Client: The target is transaldolase A from Gammaproteobacteria: MIKIASTWQGIRAAEILEKEGINCNLTLLFSEAQARACAEAGVYLISPFVGRILDWYKANSDKKEYAPAEDPGVISVTKIYNYYKEYGYNTVVMGASFRNVGEITELAGCDRLTIAPPLLKELQENSTALVRKLEYKGEVKTKPQPLTEAEFYWQHNSDAMAVEKLAEGIRKFAIDQEKLEAMLAAKL

The starting design is a 64-residue minibinder: DDDDDDDLLFQSELELGGVDYVIIVYKRDGFVYVIIVNLTTETAKRERFPDDDDDVDDLVLPLV

The two are predicted to dock like this:
């Protein structure tokens, strides 16, 4: 399974790879537009970030403390999970990047969760019974028309958090572009 | 904490000779992989290098 950043072009690349039998994990996923485009592309799995979303809202608003049910990362993954179940998408939703156990317990019933060892230990030491939180019980609706590229950018770019966090993730790549282009010319 | 992106080294979109590519570079099991996706022909190929290969070492810049 190959990790791919959830740019429009990355999602298109994942669609091609999935058709060739290569399963993809779409990461750096922050907006509902990204989640929708991934489902429409038929990708195997998405890794929406929970704690990185919380970090942004803490840094960019007056609210510095969030109850688990009010955590914007929890709300985001919950919306994505329900959207996928509502329209019958088979893409696996894996919640990732947790800051606290409350985010994890509030997402109980998600398809998958990536839990860091310190938080897993904290969960094991908690005697409180877990309650399933994510369960879609509604009717499965007919899928909408796929997003066009223009619709994707319009929706994604209206989410300041998602734009900033995706760009940050891409900016952290440190590759000599001239050497990359030379290497590709030799291999193409 | 959980760094799901630690094995994704690089991703870029580029145009060469009028062809649109997506380049994905990732590390796994002591190897570096370069996936070249041609968005125009809808094809892909993967190249594999040992992670100590000189060509691979030349790709990764020191962080500033």
């Amino acid at each position: 399974m190959i990790k791919i950043a959830s740019t429009w072009q990355g999602i298109r690349a994942a669609e091609i790879l999935e058709k060739e039998g290569i399963n993809c994990n779409l990461t750096l996923l922050f907006s509902e537009a990204q989640a929708r485009a991934c489902a429409e592309a038929g990708v195997y799995l998405i890794s929406p970030f929970v704690g990185r979303i919380l970090d942004w809202y803490k840094a960019n608003s007056d609210k510095k403390e969030y109850a688990p049910a009010e955590d914007p990362g929890v709300i985001s993954v919950t919306k994505i999970y329900n959207y996928y179940k509502e329209y019958g998408y088979n893409t696996v939703v894996m919640g990732a990047s947790f800051r606290n156990v409350g985010e994890i317990t509030e997402l109980a019933g998600c398809d998958r969760l990536t839990i860091a060892p310190p938080l897993l230990k904290e969960l094991q030491e908690n005697s409180t019974a877990l309650v399933r939180k994510l369960e879609y019980k509604g009717e499965v609706k007919t899928k909408p028309q796929p997003l066009t590229e223009a619709e994707f950018y319009w929706q994604h770019n209206s989410d300041a958090m998602a734009v900033e966090k995706l760009a940050e993730g891409i900016r952290k790549f440190a590759i000599d572009q001239e050497k990359l282009e030379a290497m590709l010319a030799a291999k193409l | 904490d959980d760094d799901d992106d630690d094995d994704l080294l690089f991703q870029s979109e580029l145009e060469l000779g009028g062809v649109d590519y997506v380049i994905i570079v990732y590390k796994r099991d002591g190897f570096v992989y370069v996936i070249i996706v041609n968005l125009t022909t809808e094809t892909a190929k993967r190249e594999r290098f040992p992670d100590d290969d000189d060509d691979v070492d030349d790709l990764v810049l020191p962080l500033v």

Where do they meet?

Consultant: The binder's strands cover target Ile2, Ile4 and Ala5 and a helix bearing Ala13, Ile16 and Leu17. Its strands and helix also meet a largely hydrophobic surface running from target Phe173 to Leu188, while its acidic N-terminus reaches target Lys3 and Arg52. Every structure and binding verdict here is a prediction from a modelled interface, not a measurement.

Client: Is it true, as my colleague thinks, that the binder with tyrosine in place of Phe10 and aspartate in place of Leu39 is predicted to bind more poorly than the start?

Consultant: Yes, far more poorly, so the start remains the incumbent. Binder Phe10 lies against target Phe173, Ile175 and Leu180, and binder Leu39 against target Gln9 and Arg12. Adding polarity at packed positions may be costly, but the variant cannot be placed reliably, and neither substitution can be singled out.

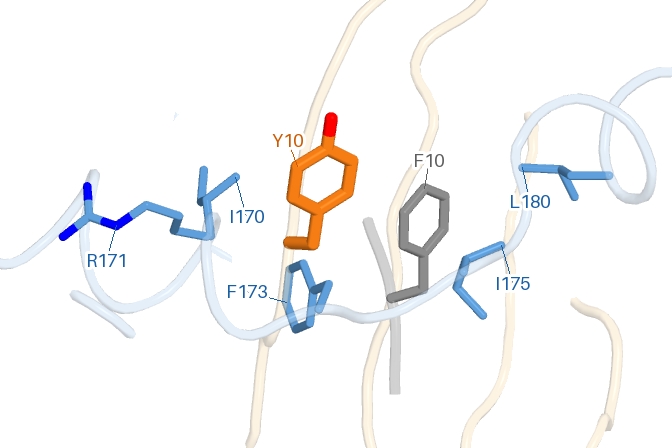
Tyrosine (orange) in place of binder Phe10 (gray), laid onto the earlier pose, with target Ile170, Arg171, Phe173, Ile175 and Leu180 (blue). In every panel, a dashed line is a polar contact in that particular model; the text follows the consensus of the predictions, so the two can differ.

Client: Imagine the incumbent with alanine in place of Ser12 and arginine in place of Glu15. How would its affinity compare?

Consultant: Predicted affinity is higher, and both substitutions carry forward. Neither original residue has a steady partner, nor does the new Arg15, while Ala12 just grazes target Leu180. A methyl may suit that leucine better than a hydroxyl does, but the contacts explain little.

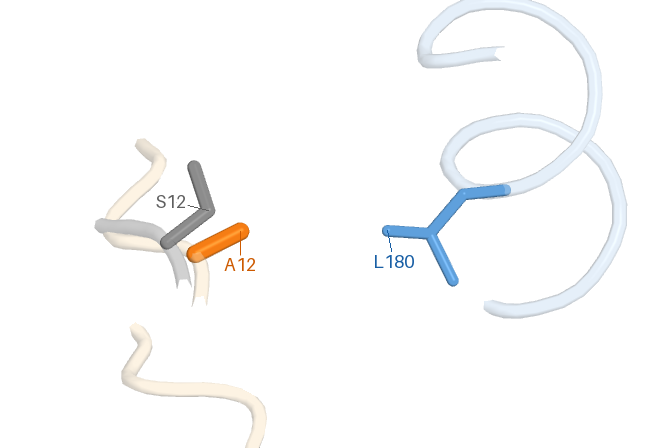
Alanine in place of binder Ser12, with target Leu180.

Client: Tell me whether glutamine in place of Leu8 leaves binding better or worse.

Consultant: Neither; predicted binding is about equal, and the incumbent stays. The leucine, in a binder loop, rests on target Lys3, Ile4 and Phe173, whereas glutamine only brushes Phe173. That packing appears dispensable, although a new backbone hydrogen bond from binder Ala44 to target Glu20 may compensate.

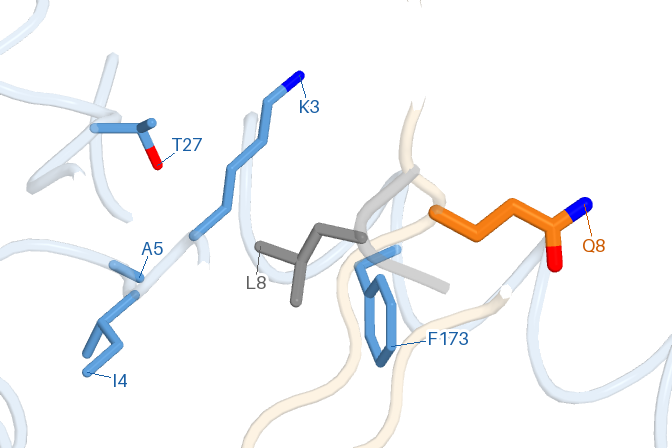
Glutamine in place of binder Leu8, with target Lys3, Ile4 and Phe173.

Client: What's the verdict on glutamate in place of Asp2 with phenylalanine in place of Leu39?

Consultant: Unfavourable, with weaker predicted binding, so neither is kept. Binder Asp2 forms salt bridges with target Arg52 and Arg99 and a hydrogen bond with Ser97; glutamate, equally charged but longer, holds none of them. The phenylalanine retains target Arg12 and Ala13 but trades Gln9 for Ile16. The lost polar network is a plausible cause, though the ring could contribute.

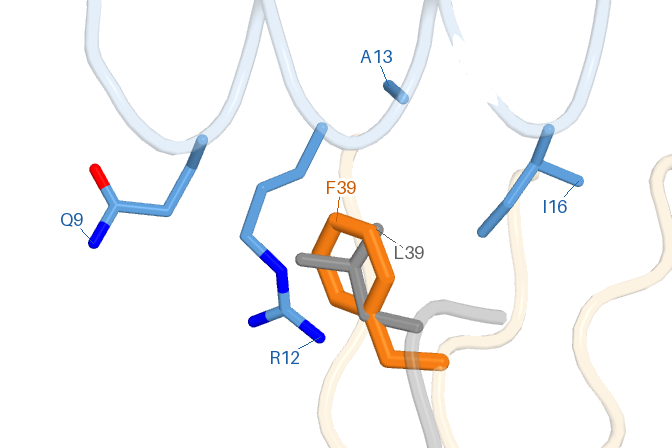
Phenylalanine in place of binder Leu39, with target Gln9, Arg12, Ala13 and Ile16.

Client: Would methionine in place of Gln11 and arginine in place of Glu13 make a stronger or a weaker candidate?

Consultant: Far weaker, the prediction says, and the incumbent stands. Binder Gln11 hydrogen-bonds to the backbone of target Ala5, and binder Glu13 to target Thr7. Methionine nestles against target Ile4, Ala5, Thr7 and Gly10, and arginine stays on Gln9, but both bonds disappear. The added packing apparently cannot replace them.

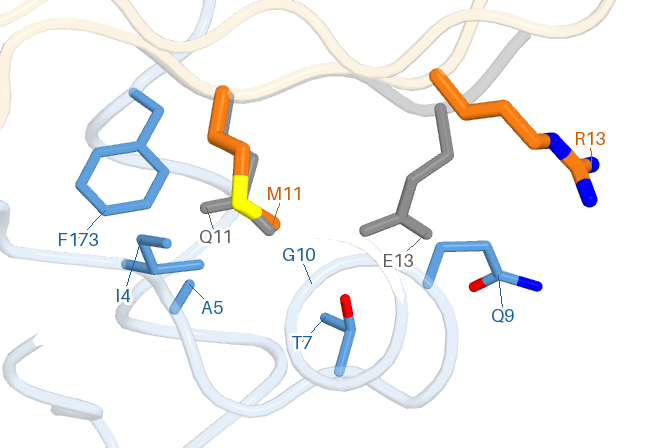
Methionine in place of binder Gln11 and arginine in place of Glu13, with target Ile4, Ala5, Thr7 and Gln9.

Client: My colleague expects poorer binding with leucine in place of Ala12 and phenylalanine in place of Ile36. What is your opinion?

Consultant: The prediction agrees with your colleague, so both are dropped. Leucine meets target Leu180 more fully, and phenylalanine covers target Leu184 and Leu188 as isoleucine does. Elsewhere, binder Ile35 loses target Leu17. The extra bulk may shift the sheet, but the local contacts show no obvious fault.

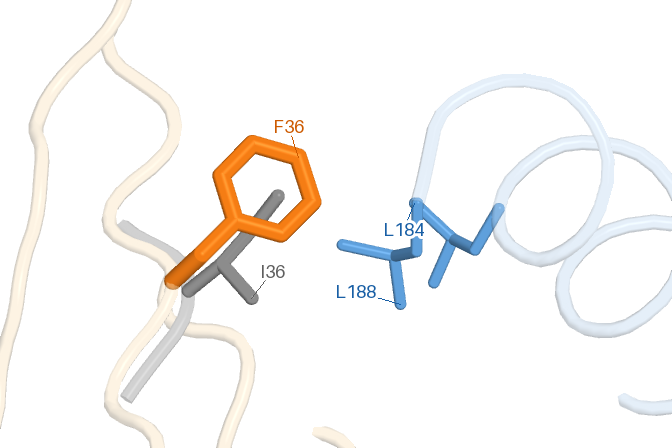
Phenylalanine in place of binder Ile36, with target Leu184 and Leu188.

Client: Suppose the only differences are isoleucine in place of Val37 and alanine in place of Lys45. How would affinity compare?

Consultant: It is predicted to be much lower, leaving the incumbent unchanged. Isoleucine touches target Ala13, Ile16 and Leu17 just as valine does, while alanine gives up the lysine's hydrogen bond to the backbone of target Lys187. Binder Ile35 again leaves target Leu17. Crowding against the helix, the missing bond, or both could be responsible.

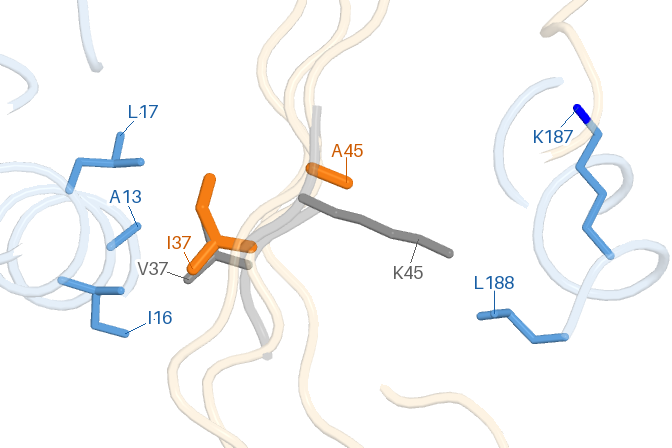
Isoleucine in place of binder Val37 and alanine in place of Lys45, with target Ala13, Ile16, Leu17 and Lys187.

Client: Is binding better or worse with methionine in place of Leu8, aspartate in place of Glu13 and tyrosine in place of Leu59?

Consultant: Neither; it is modelled as about equal, and none is adopted. Methionine keeps the leucine's partners and adds target Ala5, and aspartate preserves the hydrogen bond to target Thr7. Tyrosine loses the hold that binder Leu59 has on target Ile175, Leu180 and Met183. Gains elsewhere, including a salt bridge from binder Asp5 to target Lys3, may offset that.

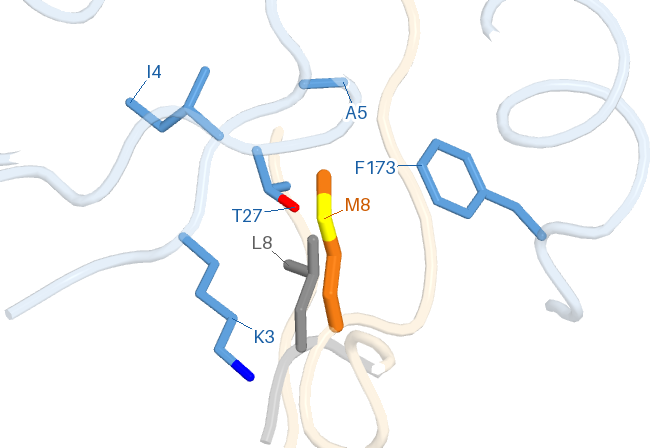
Methionine in place of binder Leu8, with target Lys3, Ile4, Ala5 and Phe173.

Client: What's the verdict on arginine in place of Glu42 with alanine in place of Leu61?

Consultant: Favourable: predicted binding improves, and this becomes the incumbent. Arginine stays against target Ile16 and adds a salt bridge to target Glu15, despite the nearby positive charges of Arg12 and Lys19. Alanine loses the packing on target Ala174 but keeps the backbone hydrogen bond. Binder Leu14 and Leu16 also gain contacts on the target helix around Leu180. The salt bridge may help, but its effect is not isolated.

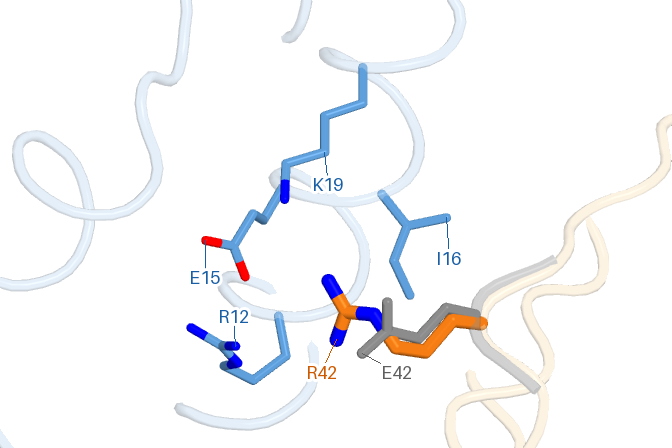
Arginine in place of binder Glu42, with target Arg12, Glu15, Ile16 and Lys19.

Client: Would valine in place of Lys45 and isoleucine in place of Ala61 give a stronger or a weaker candidate?

Consultant: Weaker, as computed, so neither stays. Binder Lys45 now only skims target Lys187 and Leu188, and valine finds no lasting partner. Isoleucine sits against target Leu184 and lacks the backbone bond to Ala174, while binder Leu14 and Leu16 lose their recent contacts. That suggests a less favourable seating of the binder.

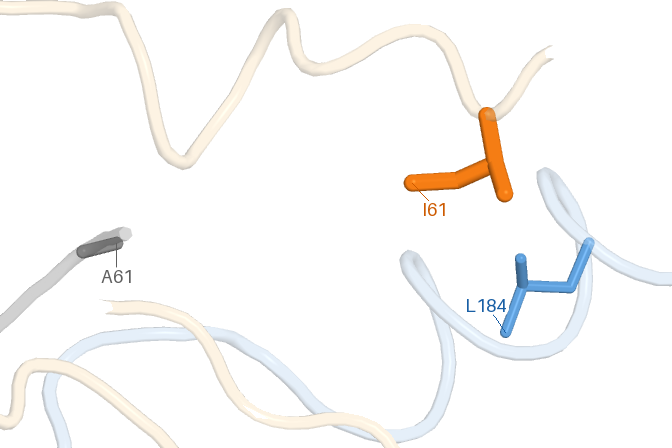
Isoleucine in place of binder Ala61, with target Leu184 and the old binder laid onto the new pose.

Client: Is my colleague right to expect poorer binding from serine in place of Leu8 and alanine in place of Ile23?

Consultant: No, predicted binding is comparable, and the incumbent remains. Serine gives up target Ile4 and Phe173 but hydrogen-bonds to the backbone of Lys3. Alanine keeps target Leu180 and loses Leu184. Neither large side chain seems essential, although new contacts may mask a cost.

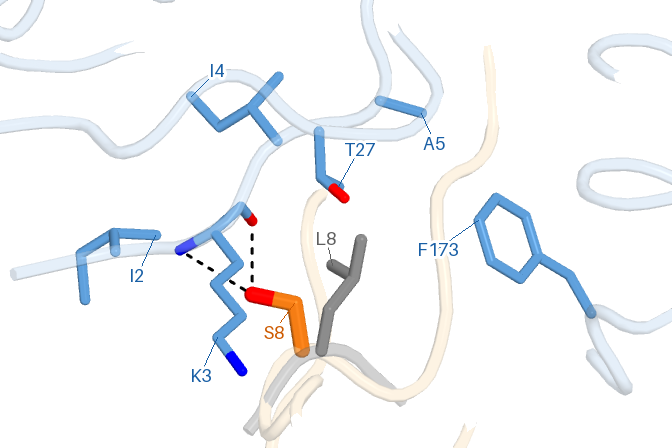
Serine in place of binder Leu8, with target Lys3, Ile4 and Phe173.

Client: Imagine a binder differing only by valine in place of Asp57. How would its affinity compare?

Consultant: Higher affinity is predicted, and the valine carries forward. The aspartate, in the binder's helix, makes no stable contact, whereas valine settles against target Asp176, Lys179, Leu180 and Met183. Here the gain belongs to one substitution. It probably comes from covering hydrophobic surface, and perhaps from removing a negative charge near target Asp176.

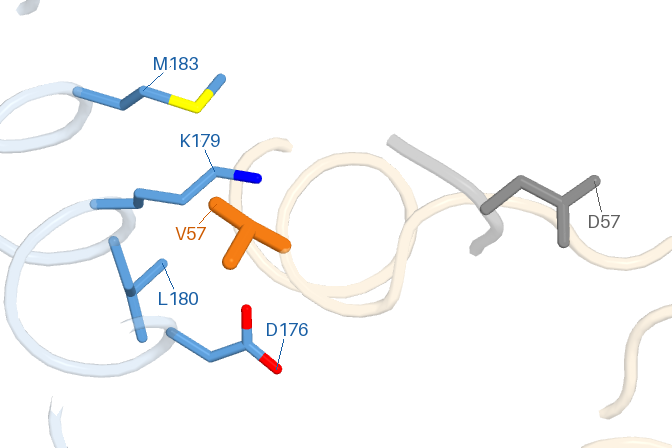
Valine in place of binder Asp57, with target Asp176, Lys179, Leu180 and Met183 and the old binder laid onto the new pose.

Client: Tell me whether proline in place of Leu8, phenylalanine in place of Tyr26 and isoleucine in place of Val60 leave binding better or worse.

Consultant: Worse in the prediction, so all are set aside. The leucine rests on target Phe173, while proline makes only glancing contacts. Phenylalanine keeps target Ile2, and isoleucine keeps target Leu180. Since glutamine and serine are tolerated at binder position 8, proline's rigid backbone is a likelier problem than lost packing, but the other substitutions cannot be cleared.

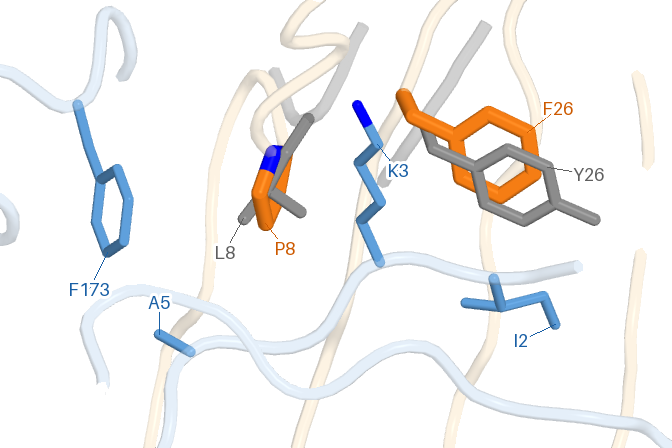
Proline in place of binder Leu8 and phenylalanine in place of Tyr26, with target Ile2, Lys3, Ala5 and Phe173.

Client: What's the verdict on glutamine in place of Leu8, leucine in place of Phe10 and isoleucine in place of Val56?

Consultant: Favourable: computed binding improves, and all three join the incumbent. Glutamine maintains the contact with target Phe173. Binder Leu10 lies on target Ile175 and Gln177, where the ring spans Phe173, Asp176, Gln177 and Leu180. Binder Ile56 also reaches target Ile175, whereas the valine scarcely meets Asp176. Glutamine alone is neutral in an earlier background, so enclosing Ile175 is a reasonable, unproven explanation.

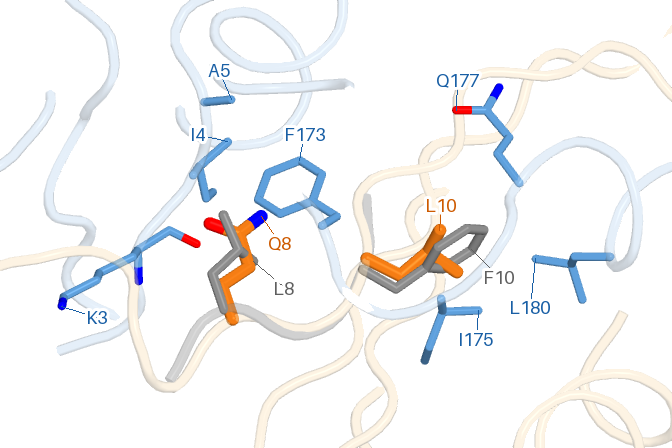
Leucine in place of binder Phe10 and glutamine in place of Leu8, with target Phe173, Ile175, Gln177 and Leu180.

Client: Would isoleucine in place of each of Leu10, Ala12 and Val22 make a stronger or a weaker candidate?

Consultant: Weaker, as modelled, and the incumbent holds. Binder positions 10 and 12 both lose target Gln177, although Ile10 keeps Ile175 and Ile12 gains Ile175 and Leu180. Binder Ile22 has the valine's partners, target Gln9 and Ala13. Elsewhere, binder Val57 loses target Met183, so the new shapes may disturb the wider fit.

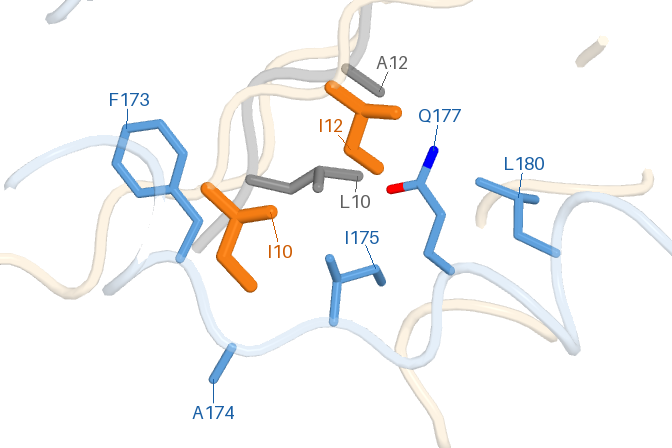
Isoleucine in place of binder Leu10 and Ala12, with target Ile175, Gln177 and Leu180.

Client: Which design comes out best overall?

Consultant: The one carrying Gln8, Leu10, Ala12, Arg15, Arg42, Ile56, Val57 and Ala61. It is predicted to bind far better than the start, with a confidently modelled interface. Its sequence is: DDDDDDDQLLQAELRLGGVDYVIIVYKRDGFVYVIIVNLTTRTAKRERFPDDDDDIVDLVAPLV

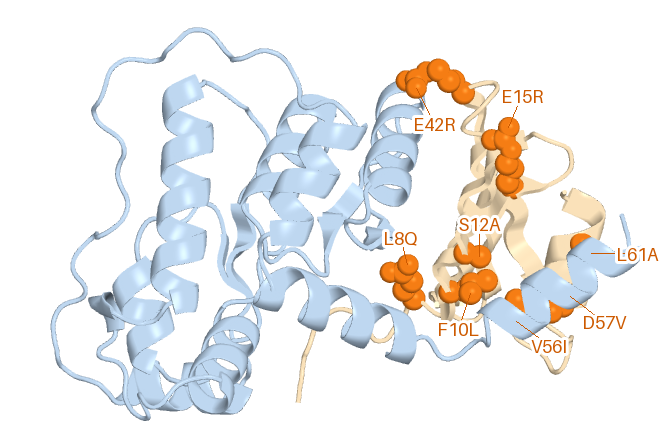
The whole final complex, with the target pale blue, the binder pale orange and the side chains that differ from the start as orange spheres.

Client: So what does this target want from a binder?

Consultant: The predictions favour aliphatic side chains over target Ile175, Leu180 and Met183, supplied by binder Leu10, Ile56, Val57 and Val60, with the clearest evidence for Val57. Binder Val22, Ile35, Val37 and Leu39 cover the target helix from Gln9 to Leu17.

They also favour well-matched polar groups: binder Asp2 by target Arg52 and Ser97, Gln11 on the backbone of target Ala5, an acid at position 13 for target Thr7, and Arg42 by target Glu15. Binder position 8 accepts several kinds of side chain.

They weigh against breaking those polar links or adding polarity at binder positions 10 and 39. Variants with extra bulk at 12, 36, 37 or 39, proline at 8, or a replacement for Lys45 also fare worse. Those cautions come from combined substitutions, so each is provisional.